The binder in this tutorial covers a patch of a bacterial 5-formyltetrahydrofolate cyclo-ligase made up of a helical stretch, a strand near the end of the chain and neighbouring loops. It is a nanobody, numbered here sequentially along its chain. All structures and binding outcomes below come from computer prediction, not measurement.

Target sequence: MKNSVLKERVRSAVLERRREMAFEDVYRKSSLIQKRLIGSPFYAEAGVILLYSSFSNEVLTDELFETAIREGREAAYPRVLRGGGRHLAFFKVKSLKELAPGSYDIPEPAEREERAQAGSFDLVVVPGVAFDEKGGRLGYGKGYYDRALSGIECPIVALAYEFQVLKEDIPVEPHDVRVSAIVTEKRLIATG

Starting binder: EVQLVESGGGLVQTGGSLRLSCTASGSLASFAIMGWYRQVPGTQYELVAGISSNGKTGYEDSVKGRFTISRDNAKNTLYLQMNSLKPEDTGMYYCAGIKRGSTPWSWGQGTQVTVSS

Computed backbone of the complex, before any changes:
Amino acid sequence: MKNSVLKERVRSAVLERRREMAFEDVYRKSSLIQKRLIGSPFYAEAGVILLYSSFSNEVLTDELFETAIREGREAAYPRVLRGGGRHLAFFKVKSLKELAPGSYDIPEPAEREERAQAGSFDLVVVPGVAFDEKGGRLGYGKGYYDRALSGIECPIVALAYEFQVLKEDIPVEPHDVRVSAIVTEKRLIATG
Amino acid sequence: EVQLVESGGGLVQTGGSLRLSCTASGSLASFAIMGWYRQVPGTQYELVAGISSNGKTGYEDSVKGRFTISRDNAKNTLYLQMNSLKPEDTGMYYCAGIKRGSTPWSWGQGTQVTVSS
């Protein structure tokens, strides 16, 4: 069986289950997950954090953003660049009001000439569809994060619901981003 | 490469105390992220207590108020003071961290903590 077929089966199964979550559970579990990350050494060490805007029942990040800004930290969000190359750019924001619906109706910062460089982050927080306990990450299959985060030298931490963490290994390719830790509503997993 | 070596584990009765130590062969200050992680059979490494390079600490809810993480950079040693131990605290405890400017984990070999009823 080709890895692409296996990945699509996993993706479809996990997305179906995530789609079925009631918003009350999304909100409650996201709050637990965000508080767990905030209480971790990953967050404590980070002055500049790359976040994501939540899409389709992904773990919410607004509480994490507001806490970071209140504490004098900096936060950036990705924007999908035009041109079909599946490129992301990053922009620092000071308020969630700076995010407006963009590609795929996902809130994005406005494009500006001043970009945050990938090398300037102390912590990168990523979503995904599924994860394994060794830090394998399965995204939506478009490769945006894998391209944008190639060569990142800071910790990459996933936010996920416990059901998104698989006991079996995900068939990752050499260029796929691996995460340093996974934070769920139940625990923080060190993937090393 | 810095090696991490844990000590201080053992058998202790419920309500007892242990102090775990983790000694680095090089500079402990080279780690941006340090912590104690626990593994019980059938689980993955889970954070128990962490400490940042500037001394900020964090704990899993199940151990808050009972465990204290600290570091002594002059001795290149990370500590975990474990008080009011419960049987559910039983497990293999690992000292682990990520060096500044890096992504790979560095792990010790582990020290067993067993809490009897």
């Amino acid at each position: 069986m080709k890895n692409s077929v296996l990945k699509e089966r996993v993706r479809s199964a996990v997305l179906e289950r995530r789609r079925e979550m009631a918003f009350e559970d999304v909100y409650r579990k996201s709050s637990l997950i965000q508080k767990r990350l905030i209480g971790s050494p990953f967050y404590a060490e980070a002055g500049v954090i790359l976040l994501y805007s939540s899409f389709s029942n992904e773990v919410l990040t607004d509480e994490l953003f507001e806490t970071a800004i209140r504490e004098g930290r900096e936060a950036a969000y990705p924007r999908v660049l035009r041109g079909g190359g599946r490129h992301l750019a990053f922009f620092k924001v000071k308020s969630l009001k700076e995010l407006a619906p963009g590609s795929y109706d996902i809130p994005e910062p406005a494009e500006r000439e001043e970009r945050a460089q990938a090398g300037s982050f102390d912590l990168v927080v990523v979503p995904g569809v599924a994860f394994d306990e060794k830090g394998g990450r399965l995204g939506y299959g478009k490769g945006y994060y894998d391209r944008a985060l190639s060569g990142i030298e800071c910790p990459i931490v996933a936010l996920a619901y416990e059901f998104q963490v698989l006991k079996e290994d995900i068939p990752v390719e050499p260029h796929d981003v691996r995460v340093s830790a996974i934070v769920t509503e139940k625990r923080l997993i060190a993937t090393g | 490469e810095v090696q991490l070596v844990e000590s201080g584990g053992g058998l202790v009765q419920t309500g007892g105390s242990l102090r775990l130590s983790c000694t680095a062969s090089g500079s402990l200050a080279s780690f941006a992220i340090m912590g104690w992680y626990r593994q019980v059979p059938g689980t993955q490494y889970e954070l128990v207590a962490g400490i940042s390079s500037n001394g900020k600490t964090g704990y899993e809810d199940s151990v808050k108020g009972r465990f204290t993480i600290s570091r002594d950079n002059a001795k290149n040693t990370l500590y975990l003071q474990m008080n009011s131990l419960k049987p559910e605290d039983t497990g293999m405890y690992y000292c682990a961290g990520i060096k500044r400017g890096s992504t790979p984990w560095s792990w010790g070999q582990g020290t067993q903590v067993t809490v009897s009823s």

The binder's three CDR loops gather around the target's P41, F42, A44 and E45, with CDR3 also reaching E153 and C154. Its framework lies along the target's strand from R187 to A190. Each variant is compared with the template, the best design so far, which is initially the starting binder.

Suppose S53→G were introduced into CDR2, where the serine hydrogen-bonds to the target's E45 through both backbone and side chain. What would happen to predicted binding?

Result: It would probably weaken greatly, so the template stays. The variant finds no reliable position on the target. Glycine lacks a hydroxyl and loosens the backbone, and either could undermine the hold on E45.

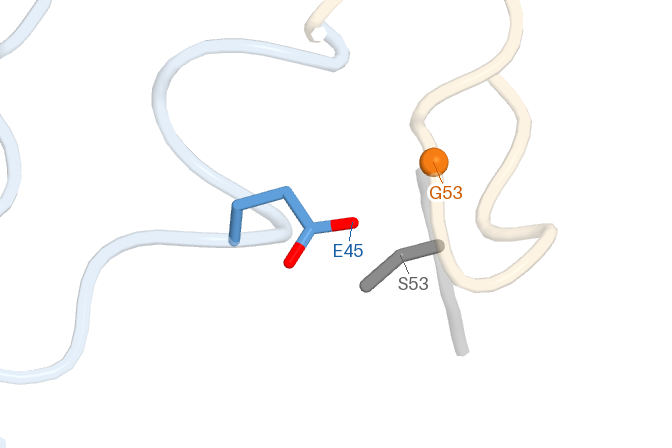
S53→G beside the target's E45, with the old side chain gray, the new one orange and target residues blue, as in all the close-ups. These views use one predicted model apiece and draw its polar contacts as dashes; only those that persist from model to model count as bonds in the text.

Is it true that S52→A with R100→L would leave predicted binding unaffected? S52 in CDR2 rests against the target's A44 and E45, while R100 in CDR3 forms a salt bridge with E45.

Result: No, binding is predicted to drop sharply, and the pair is discarded. The complex cannot be modelled with confidence. Replacing a charged partner of E45 with a greasy leucine may be costly, but this variant cannot separate the two mutations.

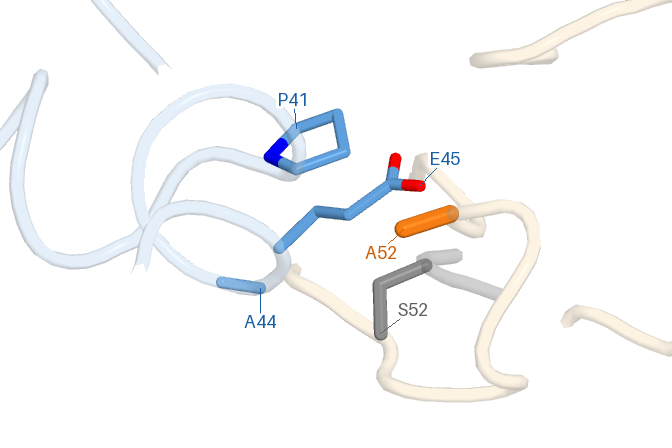
S52→A near the target's P41, A44 and E45.

Does I98→Y reduce the binder's predicted affinity? This CDR3 isoleucine sits against the target's F42.

Result: Yes, modelled affinity falls steeply, and I98 stays. No dependable binding arrangement emerges. Although aromatic rings often pair well, tyrosine is bulkier and carries a polar tip, so it probably fits poorly into the space beside F42.

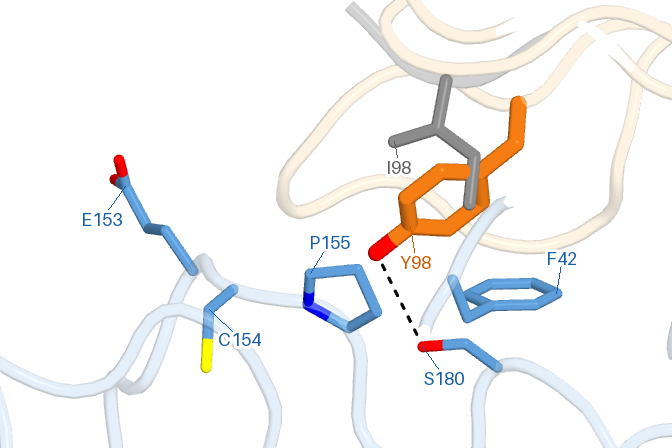
I98→Y among the target's F42, E153, C154, P155 and S180.

Does a variant with S52→A and W105→L hold the target more tightly in the prediction? S52 touches the target's A44 and E45. W105 in CDR3 lies against F42, A190 and G192 and hydrogen-bonds to the backbone of S180.

Result: Seemingly not; its predicted grip loosens drastically, and the template is unchanged. Its placement is uncertain. Leucine can supply neither tryptophan's broad surface nor its ring NH, which makes W105→L a plausible cause, though it is not tested alone.

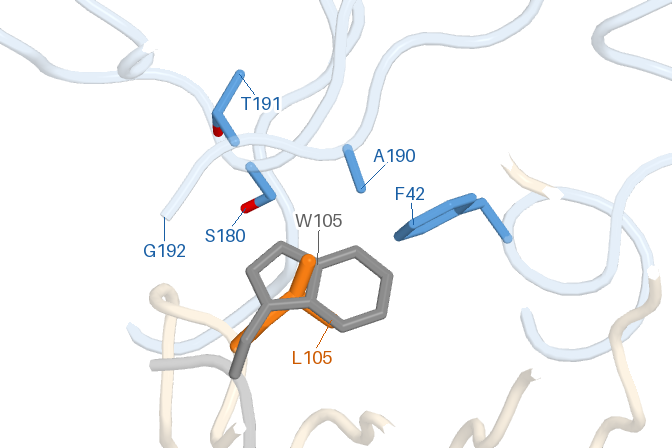
W105→L with the target's F42, S180, A190, T191 and G192.

Does G101→D with S102→E give better predicted affinity than the template has? In CDR3, G101 only grazes the target's E153, while S102 makes a backbone-to-backbone hydrogen bond with it.

Result: No, computed affinity is far poorer, and neither mutation is kept. The prediction settles on no convincing complex. Two new negative charges may repel E153, and losing glycine could also strain the loop.

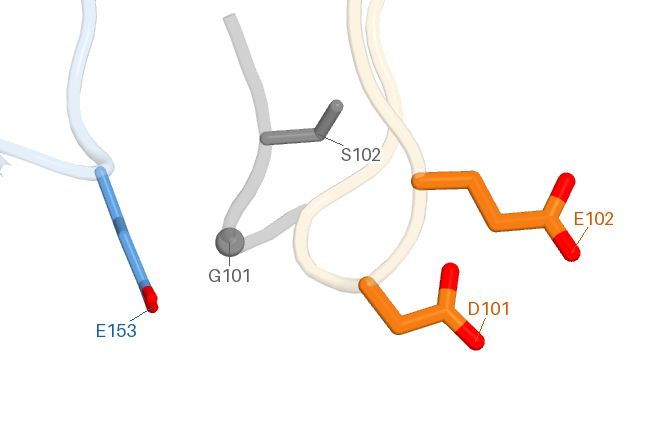
G101→D and S102→E near the target's E153, with the variant laid onto the template's pose.

Suppose R100→K and T103→D were introduced together. R100 forms a salt bridge with the target's E45, and T103 in CDR3 leans on E153 and C154. What would happen to predicted binding?

Result: It would probably weaken severely, so the template stands. The variant has no trustworthy docked position. Lysine preserves the positive charge, whereas aspartate brings a negative one close to E153. That makes T103→D the likelier culprit, without proving it.

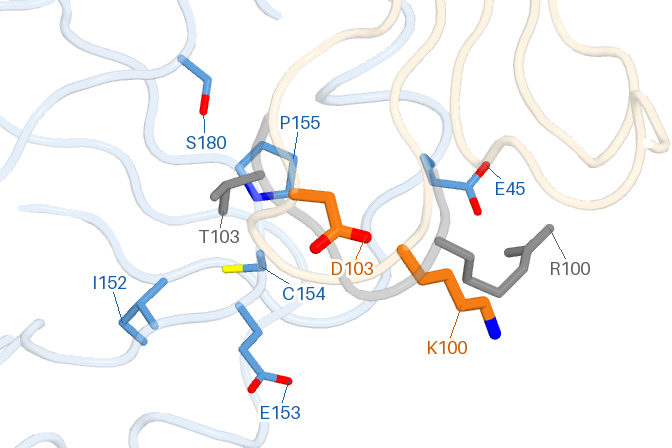
T103→D and R100→K laid onto the template's pose, with the target's E45, I152, E153, C154, P155 and S180.

Is it true that A32→G with S52→A would leave predicted binding unaffected? A32 in CDR1 presses against the target's E45, and S52 against both A44 and E45.

Result: No, binding is predicted to rise, and this variant becomes the template. G32 now only brushes E45, while A52 keeps the contact with A44. Trimming both side chains may ease crowding around E45, although neither can take sole credit. Since alanine is acceptable at 52 here, the earlier losses involving it more likely reflect R100→L and W105→L.

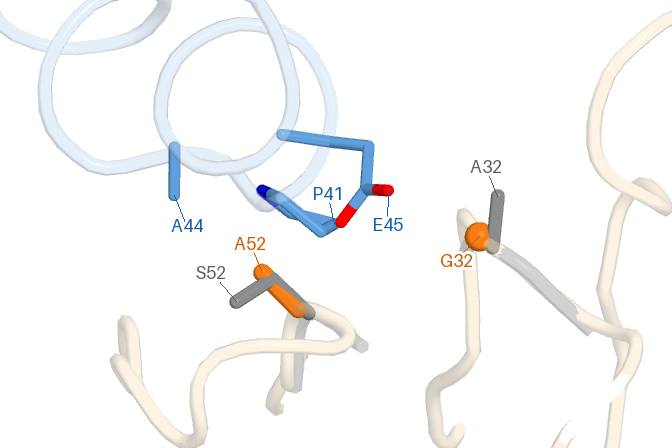
S52→A and A32→G beside the target's P41, A44 and E45.

Does G58→H with T103→S reduce predicted affinity? G58 in CDR2 makes glancing contact with the target's G39, and T103 rests on E153 and C154.

Result: Yes, modelled affinity decreases, and both mutations are dropped. H58 lies against G39 and S40 and hydrogen-bonds to the G39 backbone. S103 makes a backbone hydrogen bond with E153 but loses threonine's packing, and the binder's A52 leaves A44. The new bonds may not repay the lost fit.

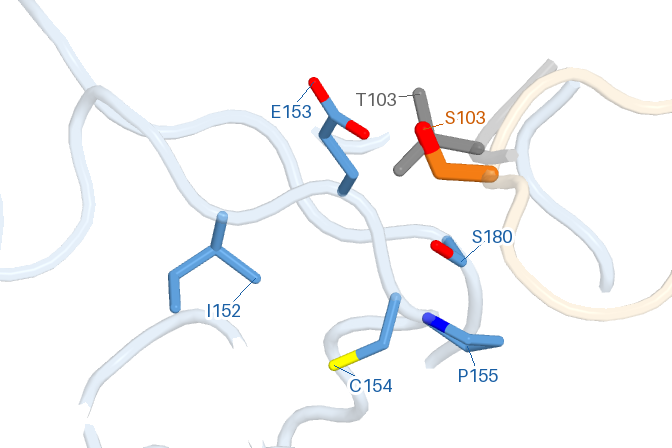
T103→S with the target's I152, E153, C154, P155 and S180.

Does a variant with G32→Y and G50→R hold the target more tightly in the prediction? G32 skims the target's E45, and G50 in CDR2 skims P41.

Result: Seemingly not; its predicted grip is far looser, and both glycines stay. No clear binding mode is found. A glycine with little contact may be leaving room for the target to approach, and either large replacement could block that approach.

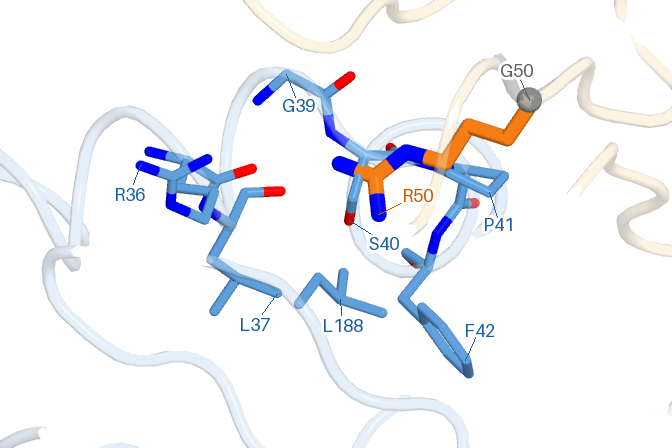
G50→R laid onto the template's pose, with the target's R36, L37, G39, S40, P41, F42 and L188.

Does Y59→L give better predicted affinity than the template has? This CDR2 tyrosine has only marginal contact with the target's G39.

Result: No, computed affinity is about equal, and the template keeps Y59. Leucine makes no lasting contact with the target, suggesting that this side chain lies outside the working interface.

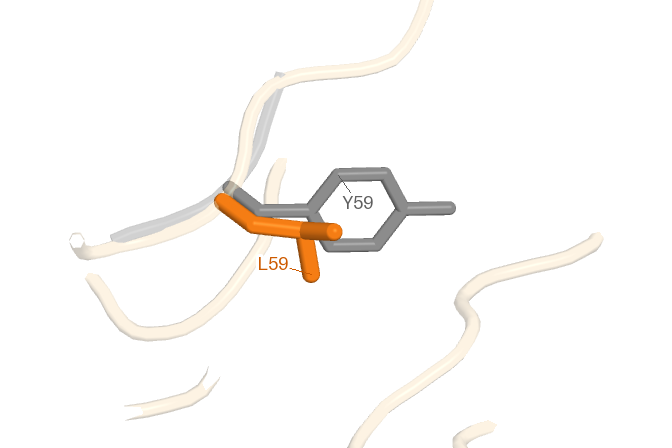
Y59→L, with no target residue close enough to be drawn.

Suppose R100→K were introduced alone. In the current template, R100 no longer forms its salt bridge and merely grazes the target's E45. What would happen to predicted binding?

Result: It would likely improve, and K100 joins the template. Lysine has no persistent target contact, so the contacts do not explain the gain. The outcome adds to the suspicion of T103→D in the earlier pairing, although the template has changed since then.

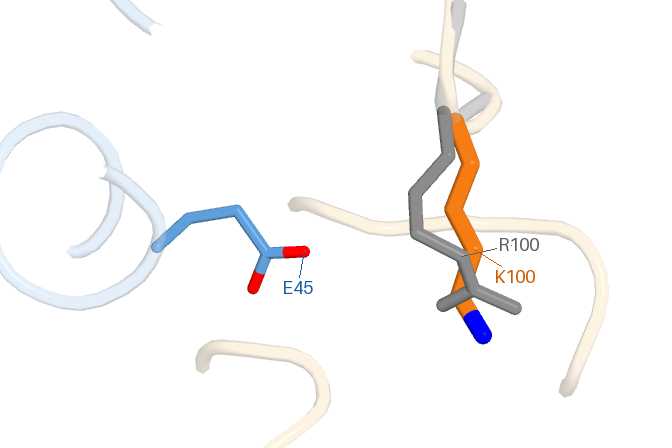
R100→K near the target's E45.

Is it true that G50→D would leave predicted binding unaffected? The binder's G50 lies just within reach of the target's P41.

Result: No, binding is predicted to drop dramatically, and G50 is retained. The variant cannot be placed reliably. Aspartate would probably crowd the proline and bury a charge beside it. The earlier variant carrying arginine here also fared badly, consistent with a lack of room for either side chain.

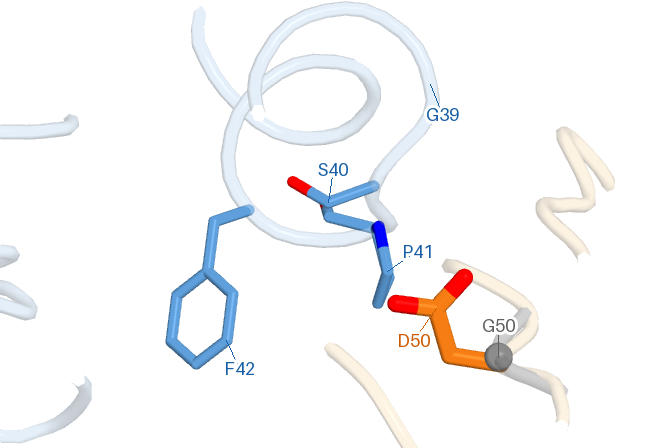
G50→D laid onto the template's pose, with the target's G39, S40, P41 and F42.

Does M34→L with T103→N reduce predicted affinity? M34 in CDR1 lightly touches the target's P41, and T103 sits against E153 and C154.

Result: No, modelled affinity increases, and both mutations enter the template. L34 touches P41 just as lightly. N103 preserves the packing, adds hydrogen bonds to the backbone of I152 and C154, and pairs its own backbone with that of E153. A neutral amide may suit this loop because it reaches further than serine and donates hydrogen bonds, which charged aspartate cannot do with its side chain. L34 may contribute too.

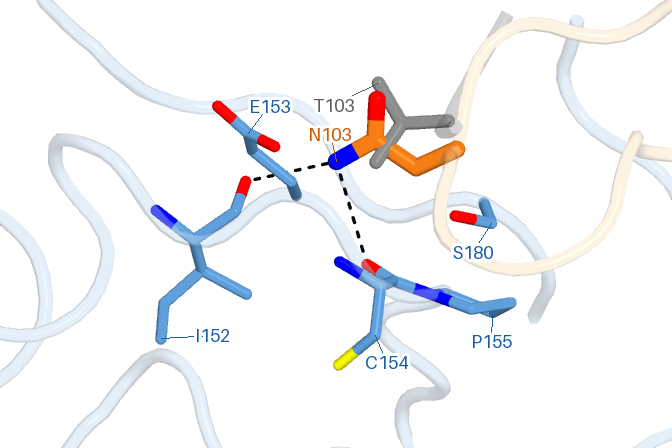
T103→N with the target's I152, E153, C154, P155 and S180.

Does the G58→N variant hold the target more tightly in the prediction? The binder's G58 makes only faint contact with the target's G39.

Result: Seemingly not; its predicted grip loosens, and G58 stays. Like histidine before it, asparagine meets G39 and S40 and hydrogen-bonds to the G39 backbone. This time the binder's E60 loses its salt bridge with the target's R36. Both variants lose a contact elsewhere, suggesting that a side chain at 58 nudges the binder out of place.

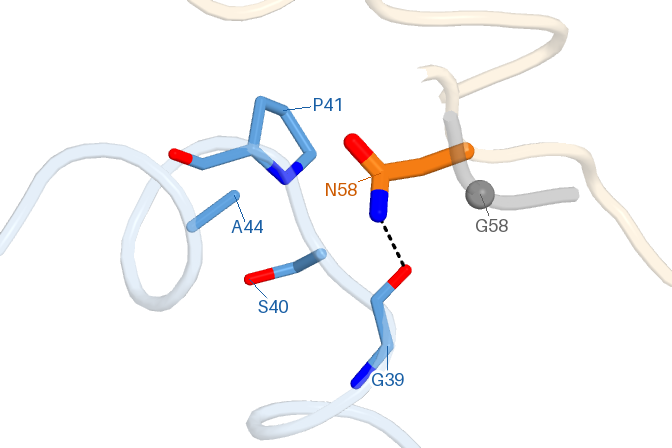
G58→N near the target's G39, S40, P41 and A44.

Does Y59→R give better predicted affinity than the template has? The binder's Y59 scarcely reaches the target's G39.

Result: No, computed affinity is about equal, and the template is unchanged. Arginine finds no stable partner on the target, and the binder's I33 loses contact with E45 at no evident cost. With leucine also neutral, position 59 seems tolerant of quite different chemistry.

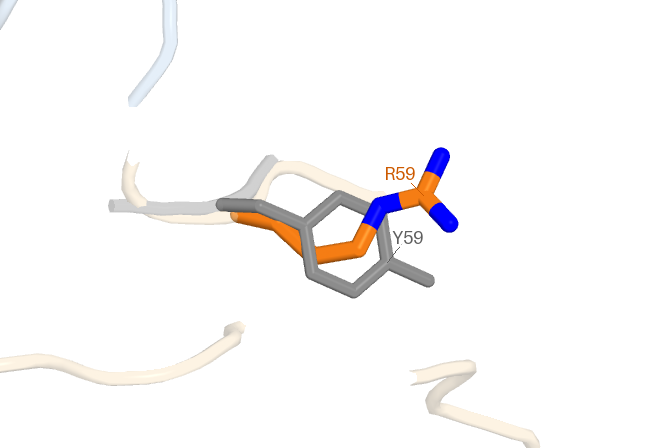
Y59→R, with no target residue near enough to be shown.

The best design overall carries A32→G, M34→L, S52→A, R100→K and T103→N. It is predicted to bind far better than the starting binder, and its interface is modelled with confidence.

Final binder: EVQLVESGGGLVQTGGSLRLSCTASGSLASFGILGWYRQVPGTQYELVAGIASNGKTGYEDSVKGRFTISRDNAKNTLYLQMNSLKPEDTGMYYCAGIKKGSNPWSWGQGTQVTVSS

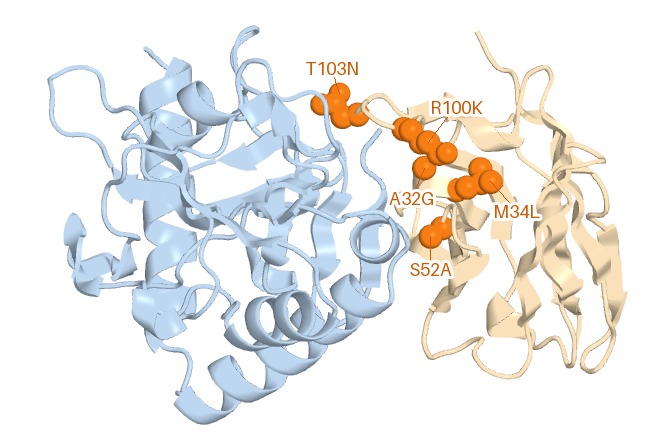
The whole final complex, with the target pale blue, the binder pale orange and side chains that differ from the start as orange spheres.

For this target, the predictions favor a close hydrophobic fit around its P41 and F42, supplied by the binder's I33, I98 and W105. Tyrosine suits position 98 poorly, and the broad tryptophan at 105 appears worth preserving. The target's E45 is best served by a hydrogen-bonding serine at 53, with small neighbours at 32 and 52, while lysine is preferred at 100 even without a salt bridge. Along the target's I152 to C154, the predictions favor neutral polar residues that bond to the backbone, as the binder's S102 and N103 do.

The framework completes the modelled interface, although no variant tests it. The binder's Y45 and L47 pair with the backbone of the target's A190 and L188, Y37 and W107 cover A190, and E46 and E60 form salt bridges with R187 and R36.

The predictions argue against acidic residues near the target's E153 and against replacing the binder's glycines at 50 and 58, even where a larger side chain gains a hydrogen bond.